Client: Which surface of the target does the binder cover? The target is DNA gyrase subunit A from Pseudonocardia, possibly just one domain: MRPEGPQFSPEEHAEQLRLARERLAQLESLDLALGRWREVVEAIAASANRAEAVAALRGLLGVDENGAHSIVQLQWARLTRDTVGHIRQEIEEIRRDIDQLGG

The starting design is a 67-residue minibinder: MEVKSPEDFLREMVREVREARRKFRENPDDGEKREYFLERINLLEERIRWYVELFPDDEEEAEEFLQ

The predicted pose of the binder on its target:
Amino acid sequence: MRPEGPQFSPEEHAEQLRLARERLAQLESLDLALGRWREVVEAIAASANRAEAVAALRGLLGVDENGAHSIVQLQWARLTRDTVGHIRQEIEEIRRDIDQLGG
Amino acid sequence: MEVKSPEDFLREMVREVREARRKFRENPDDGEKREYFLERINLLEERIRWYVELFPDDEEEAEEFLQ
Repeated sequence: MRPEGPQFSPEEHAEQLRLARERLAQLESLDLALGRWREVVEAIAASANRAEAVAALRGLLGVDENGAHSIVQLQWARLTRDTVGHIRQEIEEIRRDIDQLGG
Repeated sequence: MEVKSPEDFLREMVREVREARRKFRENPDDGEKREYFLERINLLEERIRWYVELFPDDEEEAEEFLQ
């Protein structure tokens, strides 16, 4: 039992869980795209516009619309090994947050 | 607004760190709560710094907030 546990109302607790789950889904979508980056780049390059690219990525990766939008907006030029590693570390941290929040 | 953009995610993280800072200030004599919220502030600030490297269009907003 953690003695310092969060001092949140039930409504605040539910909001924190919702935010954590949405953040997790976004980052998992990014991680999936980075693992299949050649396919992602090809799909974007074949698309006539952003809306087509978003739709193509949803179909290719099975990600939700938030995830597909995030993939399209991702600054690929800044994706060093350290930056990609932070995505995976963040995913693990958010999973721990969700577990601590009871989700 | 049906789609949550990367900017929307950033604004939510900014709101979360502001709330954590407020709770830190509201508890001047509770060491356990202060330690918890200080750790949360540090975690959220690190997430914001990292996040803006992925989506640099939001960098100006994040820098103003991380002051």

Consultant: It covers a mostly helical face, mixing charged and nonpolar side chains, plus the target's N-terminal loop. All structures and binding effects here are computed predictions, not laboratory measurements.

Client: Call the best design so far the template, with every replacement made in that binder. What about tryptophan 50 to phenylalanine? Trp50 rests on the target's Leu27, His86 and Ile87.

Consultant: Predicted binding is essentially unchanged, so Trp50 stays. The smaller ring keeps His86 and Ile87 and trades Leu27 for Glu90, apparently an even exchange.

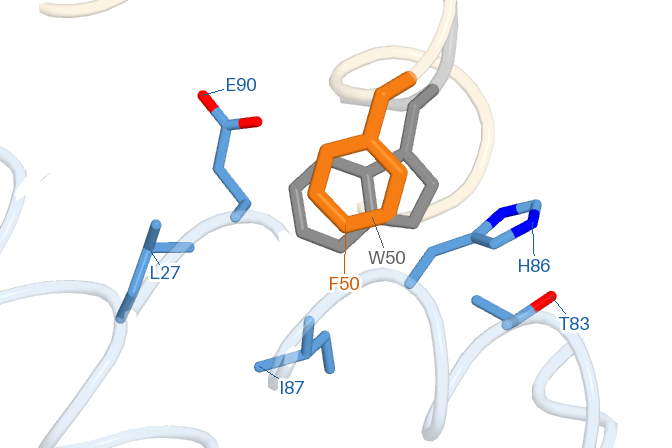
Tryptophan 50 to phenylalanine near Leu27, His86 and Ile87, with the old side chain gray, the new one orange and target residues blue. Dashes in these pictures mark polar contacts in a single prediction; a bond that most other predictions lack is treated as absent in the text.

Client: And leucine 54 to methionine with proline 56 to phenylalanine? Leu54 touches the target's Leu74, Thr83 and Ile87 and bonds backbone to backbone with Gln75. Pro56 meets Gln75 and Arg78.

Consultant: This candidate ranks better and becomes the template. Met54 keeps the same partners, while the binder's Phe56 and Asp57 gain backbone hydrogen bonds to Arg78. Removing proline may free the loop, but neither replacement is isolated.

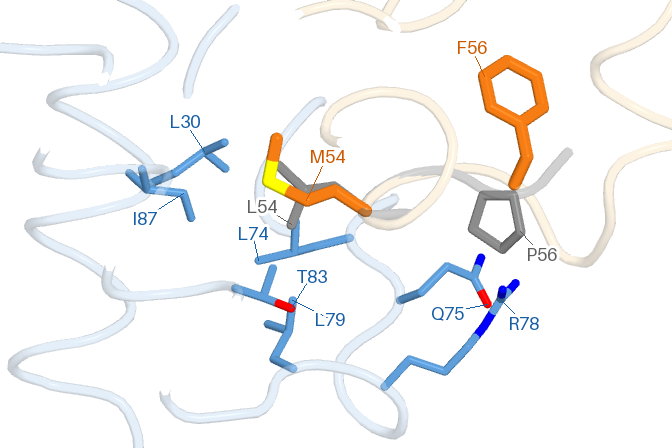
Leucine 54 to methionine and proline 56 to phenylalanine, near target Leu74, Gln75 and Arg78.

Client: Tyrosine 36 to phenylalanine with glutamate 46 to aspartate? Tyr36 lies against the target's Phe8, and Glu46 grazes His86.

Consultant: The ranking is about the same, and the template stands. Phe36 adds Arg2, Gly5 and Gln7, Asp46 has no lasting partner, and the binder's Arg47 loses a salt bridge to Glu93. Gains and losses may cancel.

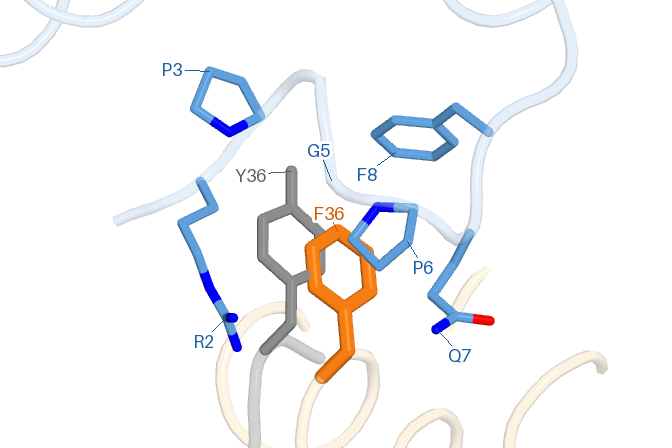
Tyrosine 36 to phenylalanine beside target Arg2, Gly5, Gln7 and Phe8.

Client: Glutamate 16 to phenylalanine with tryptophan 50 to alanine? Glu16 touches the target's Leu19 and pairs with Arg23. Trp50 now meets Asp82, Thr83 and His86, hydrogen-bonding to the last.

Consultant: Predicted binding is greatly reduced, and both are dropped. The binder cannot be placed reliably. Losing a charge pair and a large ring together could explain that.

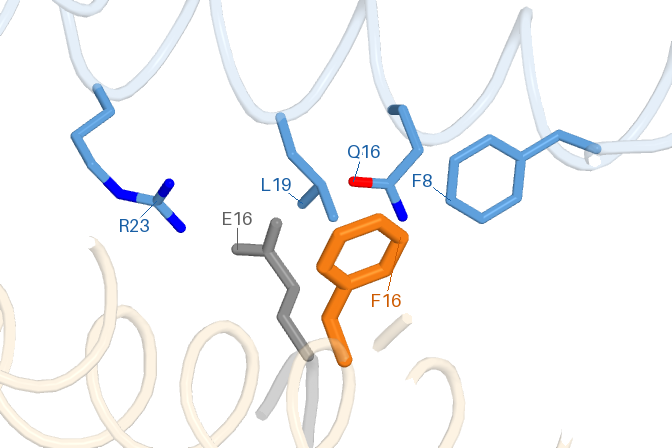
Glutamate 16 to phenylalanine, overlaid on the template's pose near target Leu19 and Arg23.

Client: Tyrosine 51 to histidine? Tyr51 touches and hydrogen-bonds to the target's Gln26.

Consultant: Predicted affinity increases, and His51 joins the template. It lies against Arg23 and hydrogen-bonds to it, while the binder's Asp57 gains a bond to Gln75. A compact polar ring seems to suit this spot.

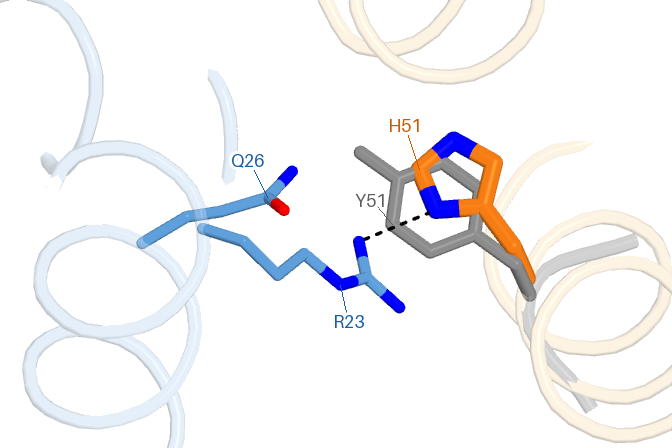
Tyrosine 51 to histidine near target Arg23 and Gln26.

Client: Lysine 33 to isoleucine with phenylalanine 56 to glutamine? Lys33 touches the target's Pro6, and Phe56 has its backbone bond to Arg78.

Consultant: The modelled interaction gets weaker, so neither is kept. Gln56 retains that bond, but Ile33 finds no stable contact. The binder's Glu7 and Asp57 lose bonds to Gln73 and Arg78, respectively, which may account for it.

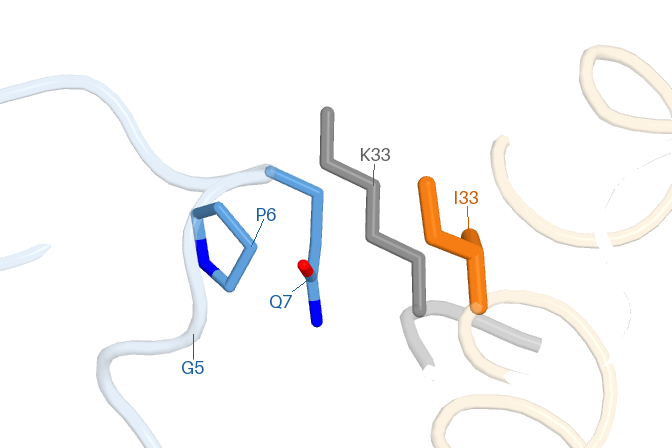
Lysine 33 to isoleucine beside target Gly5, Pro6 and Gln7.

Client: Phenylalanine 9 to methionine with glutamate 39 to lysine? Phe9 covers the target's Glu22, Arg23 and Gln26, while Glu39 has no regular partner.

Consultant: It ranks far worse and is set aside. Met9 loses Glu22, and Lys39 is also unengaged. A flat ring may cover this patch better, but so small a contact change hardly explains the drop.

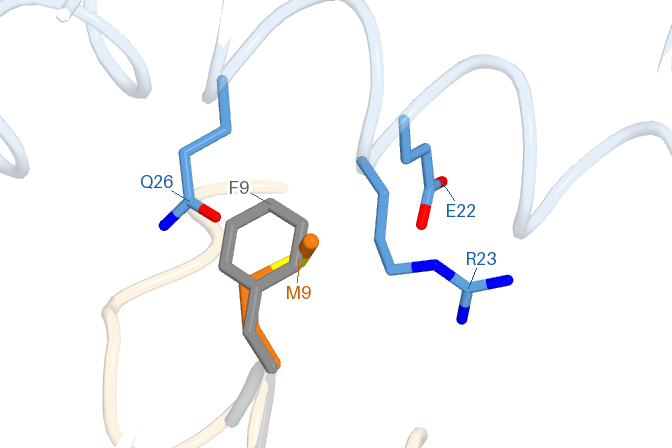
Phenylalanine 9 to methionine against target Glu22, Arg23 and Gln26.

Client: Lysine 4 to glutamine with lysine 33 to alanine? Lys4 pairs with the target's Glu22, makes a backbone bond to Asn66 and sits near the like-charged Arg18. Lys33 touches Pro6.

Consultant: Predicted affinity decreases sharply, and the template stays. No dependable binding position emerges. Neutral glutamine cannot form the Glu22 salt bridge, a plausible cause, though Ala33 may contribute.

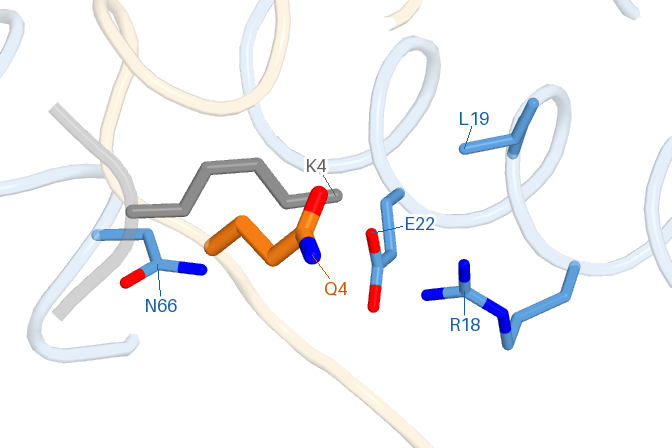
Lysine 4 to glutamine, overlaid on the template's pose near target Arg18, Glu22 and Asn66.

Client: Methionine 1 to proline with glutamate 19 to leucine? The binder's Met1 has no consistent contact, and its Glu19 sits near the target's Glu12.

Consultant: Predicted binding is improved, and both carry forward. Pro1 remains unengaged, while Leu19 settles against the target's Phe8 and Glu12, and the binder's Arg22 pairs with Glu12. Swapping repulsion for nonpolar contact probably helps, although that replacement is not isolated.

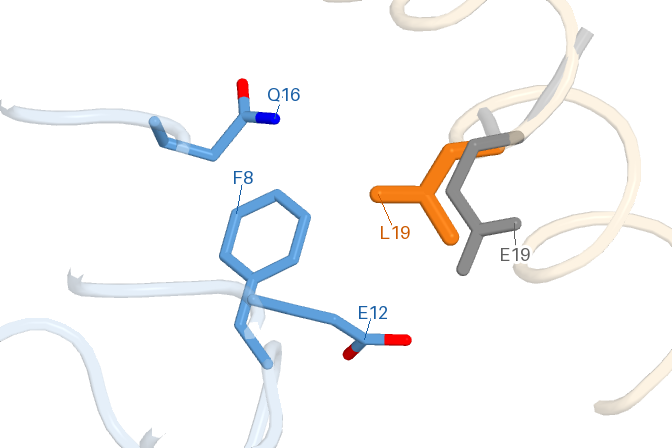
Glutamate 19 to leucine near target Phe8, Glu12 and Gln16.

Client: Lysine 4 to arginine with histidine 51 to tryptophan? Lys4 holds the target's Glu22 and Asn66, and His51 holds Arg23.

Consultant: The modelled interaction gets much weaker, so both are discarded. Arg4 keeps those bonds, but Trp51 only brushes Gln26 and Leu27. Both position 51 and the binder's Phe9 lose Arg23, so bulky tryptophan is the likelier cause, though unproven.

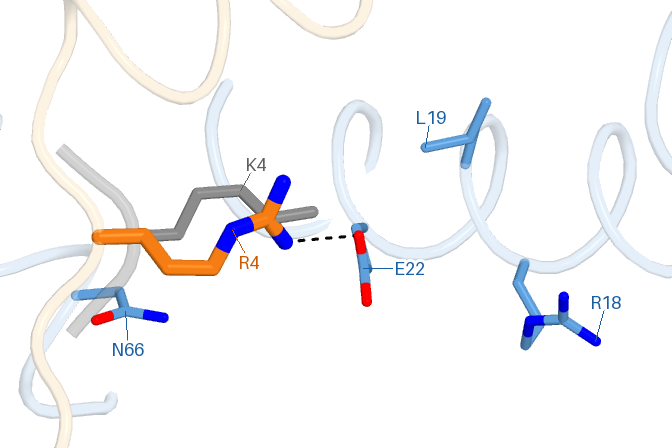
Lysine 4 to arginine near target Arg18, Glu22 and Asn66.

Client: Lysine 33 to glutamate with aspartate 57 to leucine? Lys33 now skims the target's Pro6 and Gln7. Asp57 bonds to Gln75 and, through its backbone, Arg78.

Consultant: Predicted affinity holds about level, leaving the template alone. Glu33 gains a salt bridge to Arg2, perhaps offset by Leu57 losing the Gln75 bond.

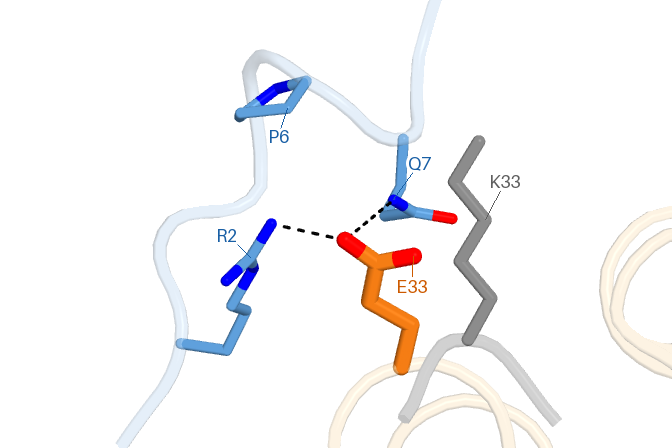
Lysine 33 to glutamate beside target Arg2, Pro6 and Gln7.

Client: Glutamate 7 to leucine with phenylalanine 55 to tyrosine? Glu7 just reaches the target's Gln73, while Phe55 nestles among Leu30, Ser70, Gln73 and Leu74.

Consultant: This pair ranks worse and is left out. Leu7 makes no lasting contact. Tyr55 gains hydrogen bonds to Ser70 and Gln75 but loses Leu30, so a hydroxyl may fit this partly nonpolar pocket poorly.

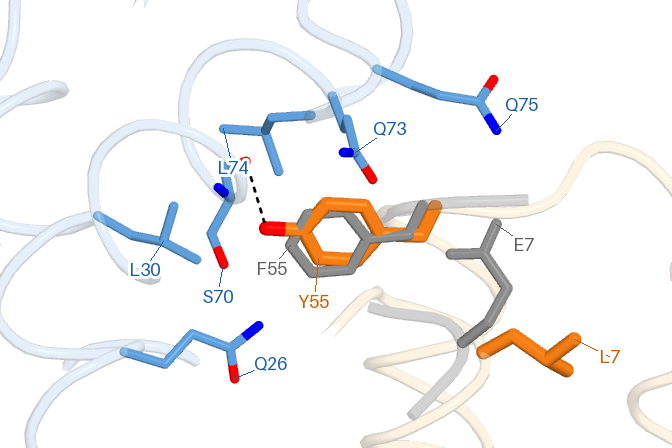
Phenylalanine 55 to tyrosine and glutamate 7 to leucine, near target Leu30, Ser70, Gln73 and Leu74.

Client: Glutamate 32 to glycine with leucine 43 to lysine? Glu32 has no fixed partner, and Leu43 grazes the target's Glu93.

Consultant: The modelled interaction gets stronger, making this the template. Lys43 lies along Glu93 and pairs with Asp97, while Gly32 lightly meets the target's Met1 and Pro3. Positive charge plausibly suits that acidic patch, though glycine could share the credit.

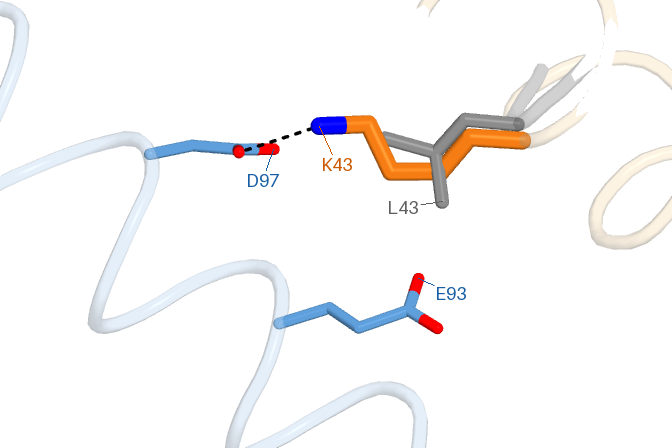
Leucine 43 to lysine beside target Glu93 and Asp97.

Client: Glutamate 16 to phenylalanine with methionine 54 to leucine? Glu16 touches the target's Leu19. Met54 now contacts Leu74, Arg78, Leu79 and Thr83, besides its Gln75 backbone bond.

Consultant: Predicted binding is much reduced, so neither stays. Phe16 spreads across the target from Phe8 to Leu19, and Leu54 keeps Leu74 and Gln75 but trades the rest for Ile87. The binder shifts, its Val3 leaving Glu65 and His69. Since the starting design accommodates Leu54, Phe16 is the stronger suspect.

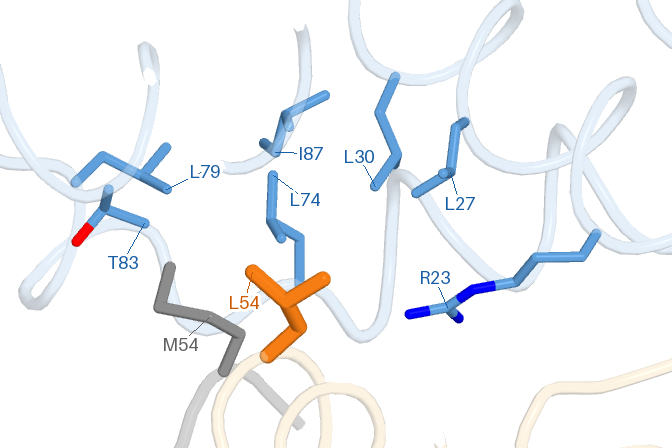
Methionine 54 to leucine among target Leu74, Leu79, Thr83 and Ile87.

Client: Phenylalanine 37 to tyrosine with glutamate 53 to glutamine? Phe37 touches the target's Gln7 and Phe8, and Glu53 makes a backbone bond to Arg78.

Consultant: It ranks about equally, and the template remains. Gln53 keeps that bond. Tyr37 adds one to Gln7's backbone, possibly balanced by the binder's Arg40 losing its bond to Gln16.

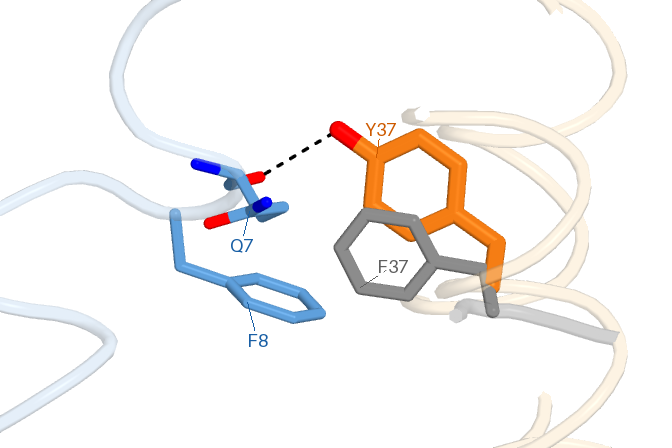
Phenylalanine 37 to tyrosine beside target Gln7 and Phe8.

Client: Tryptophan 50 to alanine alone? Trp50 spans the target's Leu27, Thr83, His86 and Ile87, hydrogen-bonding to Thr83's backbone.

Consultant: Predicted affinity decreases, so Trp50 is retained. Ala50 loses those contacts, and the binder's Met54 slips off Arg78 and Leu79. Given the level result with phenylalanine, this site appears to want a sizeable ring.

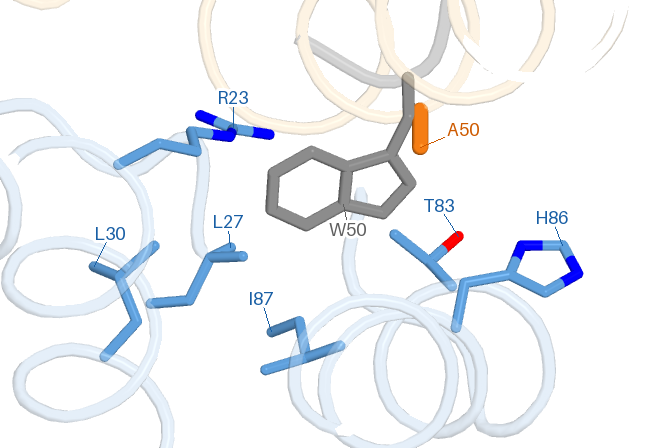
Tryptophan 50 to alanine near target Leu27, Thr83, His86 and Ile87.

Client: Which design is best overall?

Consultant: The template carrying Pro1, Leu19, Gly32, Lys43, His51, Met54 and Phe56. It ranks far better than the start, with a confidently predicted interface: PEVKSPEDFLREMVREVRLARRKFRENPDDGGKREYFLERINKLEERIRWHVEMFFDDEEEAEEFLQ

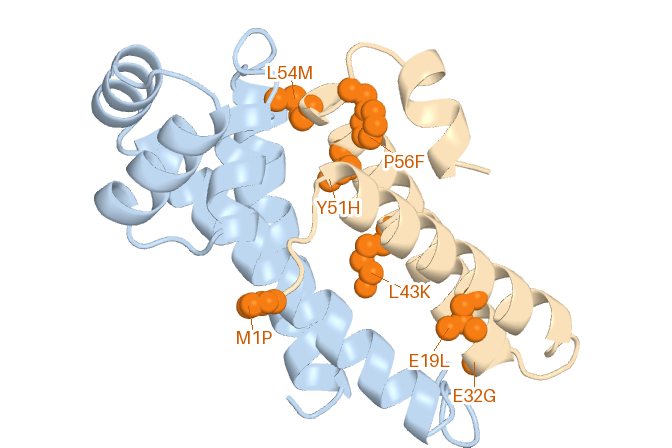
The final complex, with the target pale blue, the binder pale orange and side chains differing from the start as orange spheres.

Client: What does this target want from a binder?

Consultant: The predictions favor a nonpolar core: an aromatic ring at binder position 50 against the target's His86 and Ile87, with Met54 and Phe55 around its Leu74. The binder's adjoining loop supplies backbone bonds to Arg78. Compact, polar His51 and aromatic Phe9 meet the target's Arg23.

Around that core, they favor matched charges: the binder's Lys4 facing Glu22, and its Lys43 and Arg47 facing the acidic Glu90, Glu93 and Asp97. Binder position 19 seems to prefer leucine to an acid beside the target's Phe8 and Glu12.

They disfavor alanine at binder position 50. With less certainty, because these replacements come in pairs, they also argue against phenylalanine at 16, tryptophan at 51, methionine at 9, tyrosine at 55 and removing the charge at 4.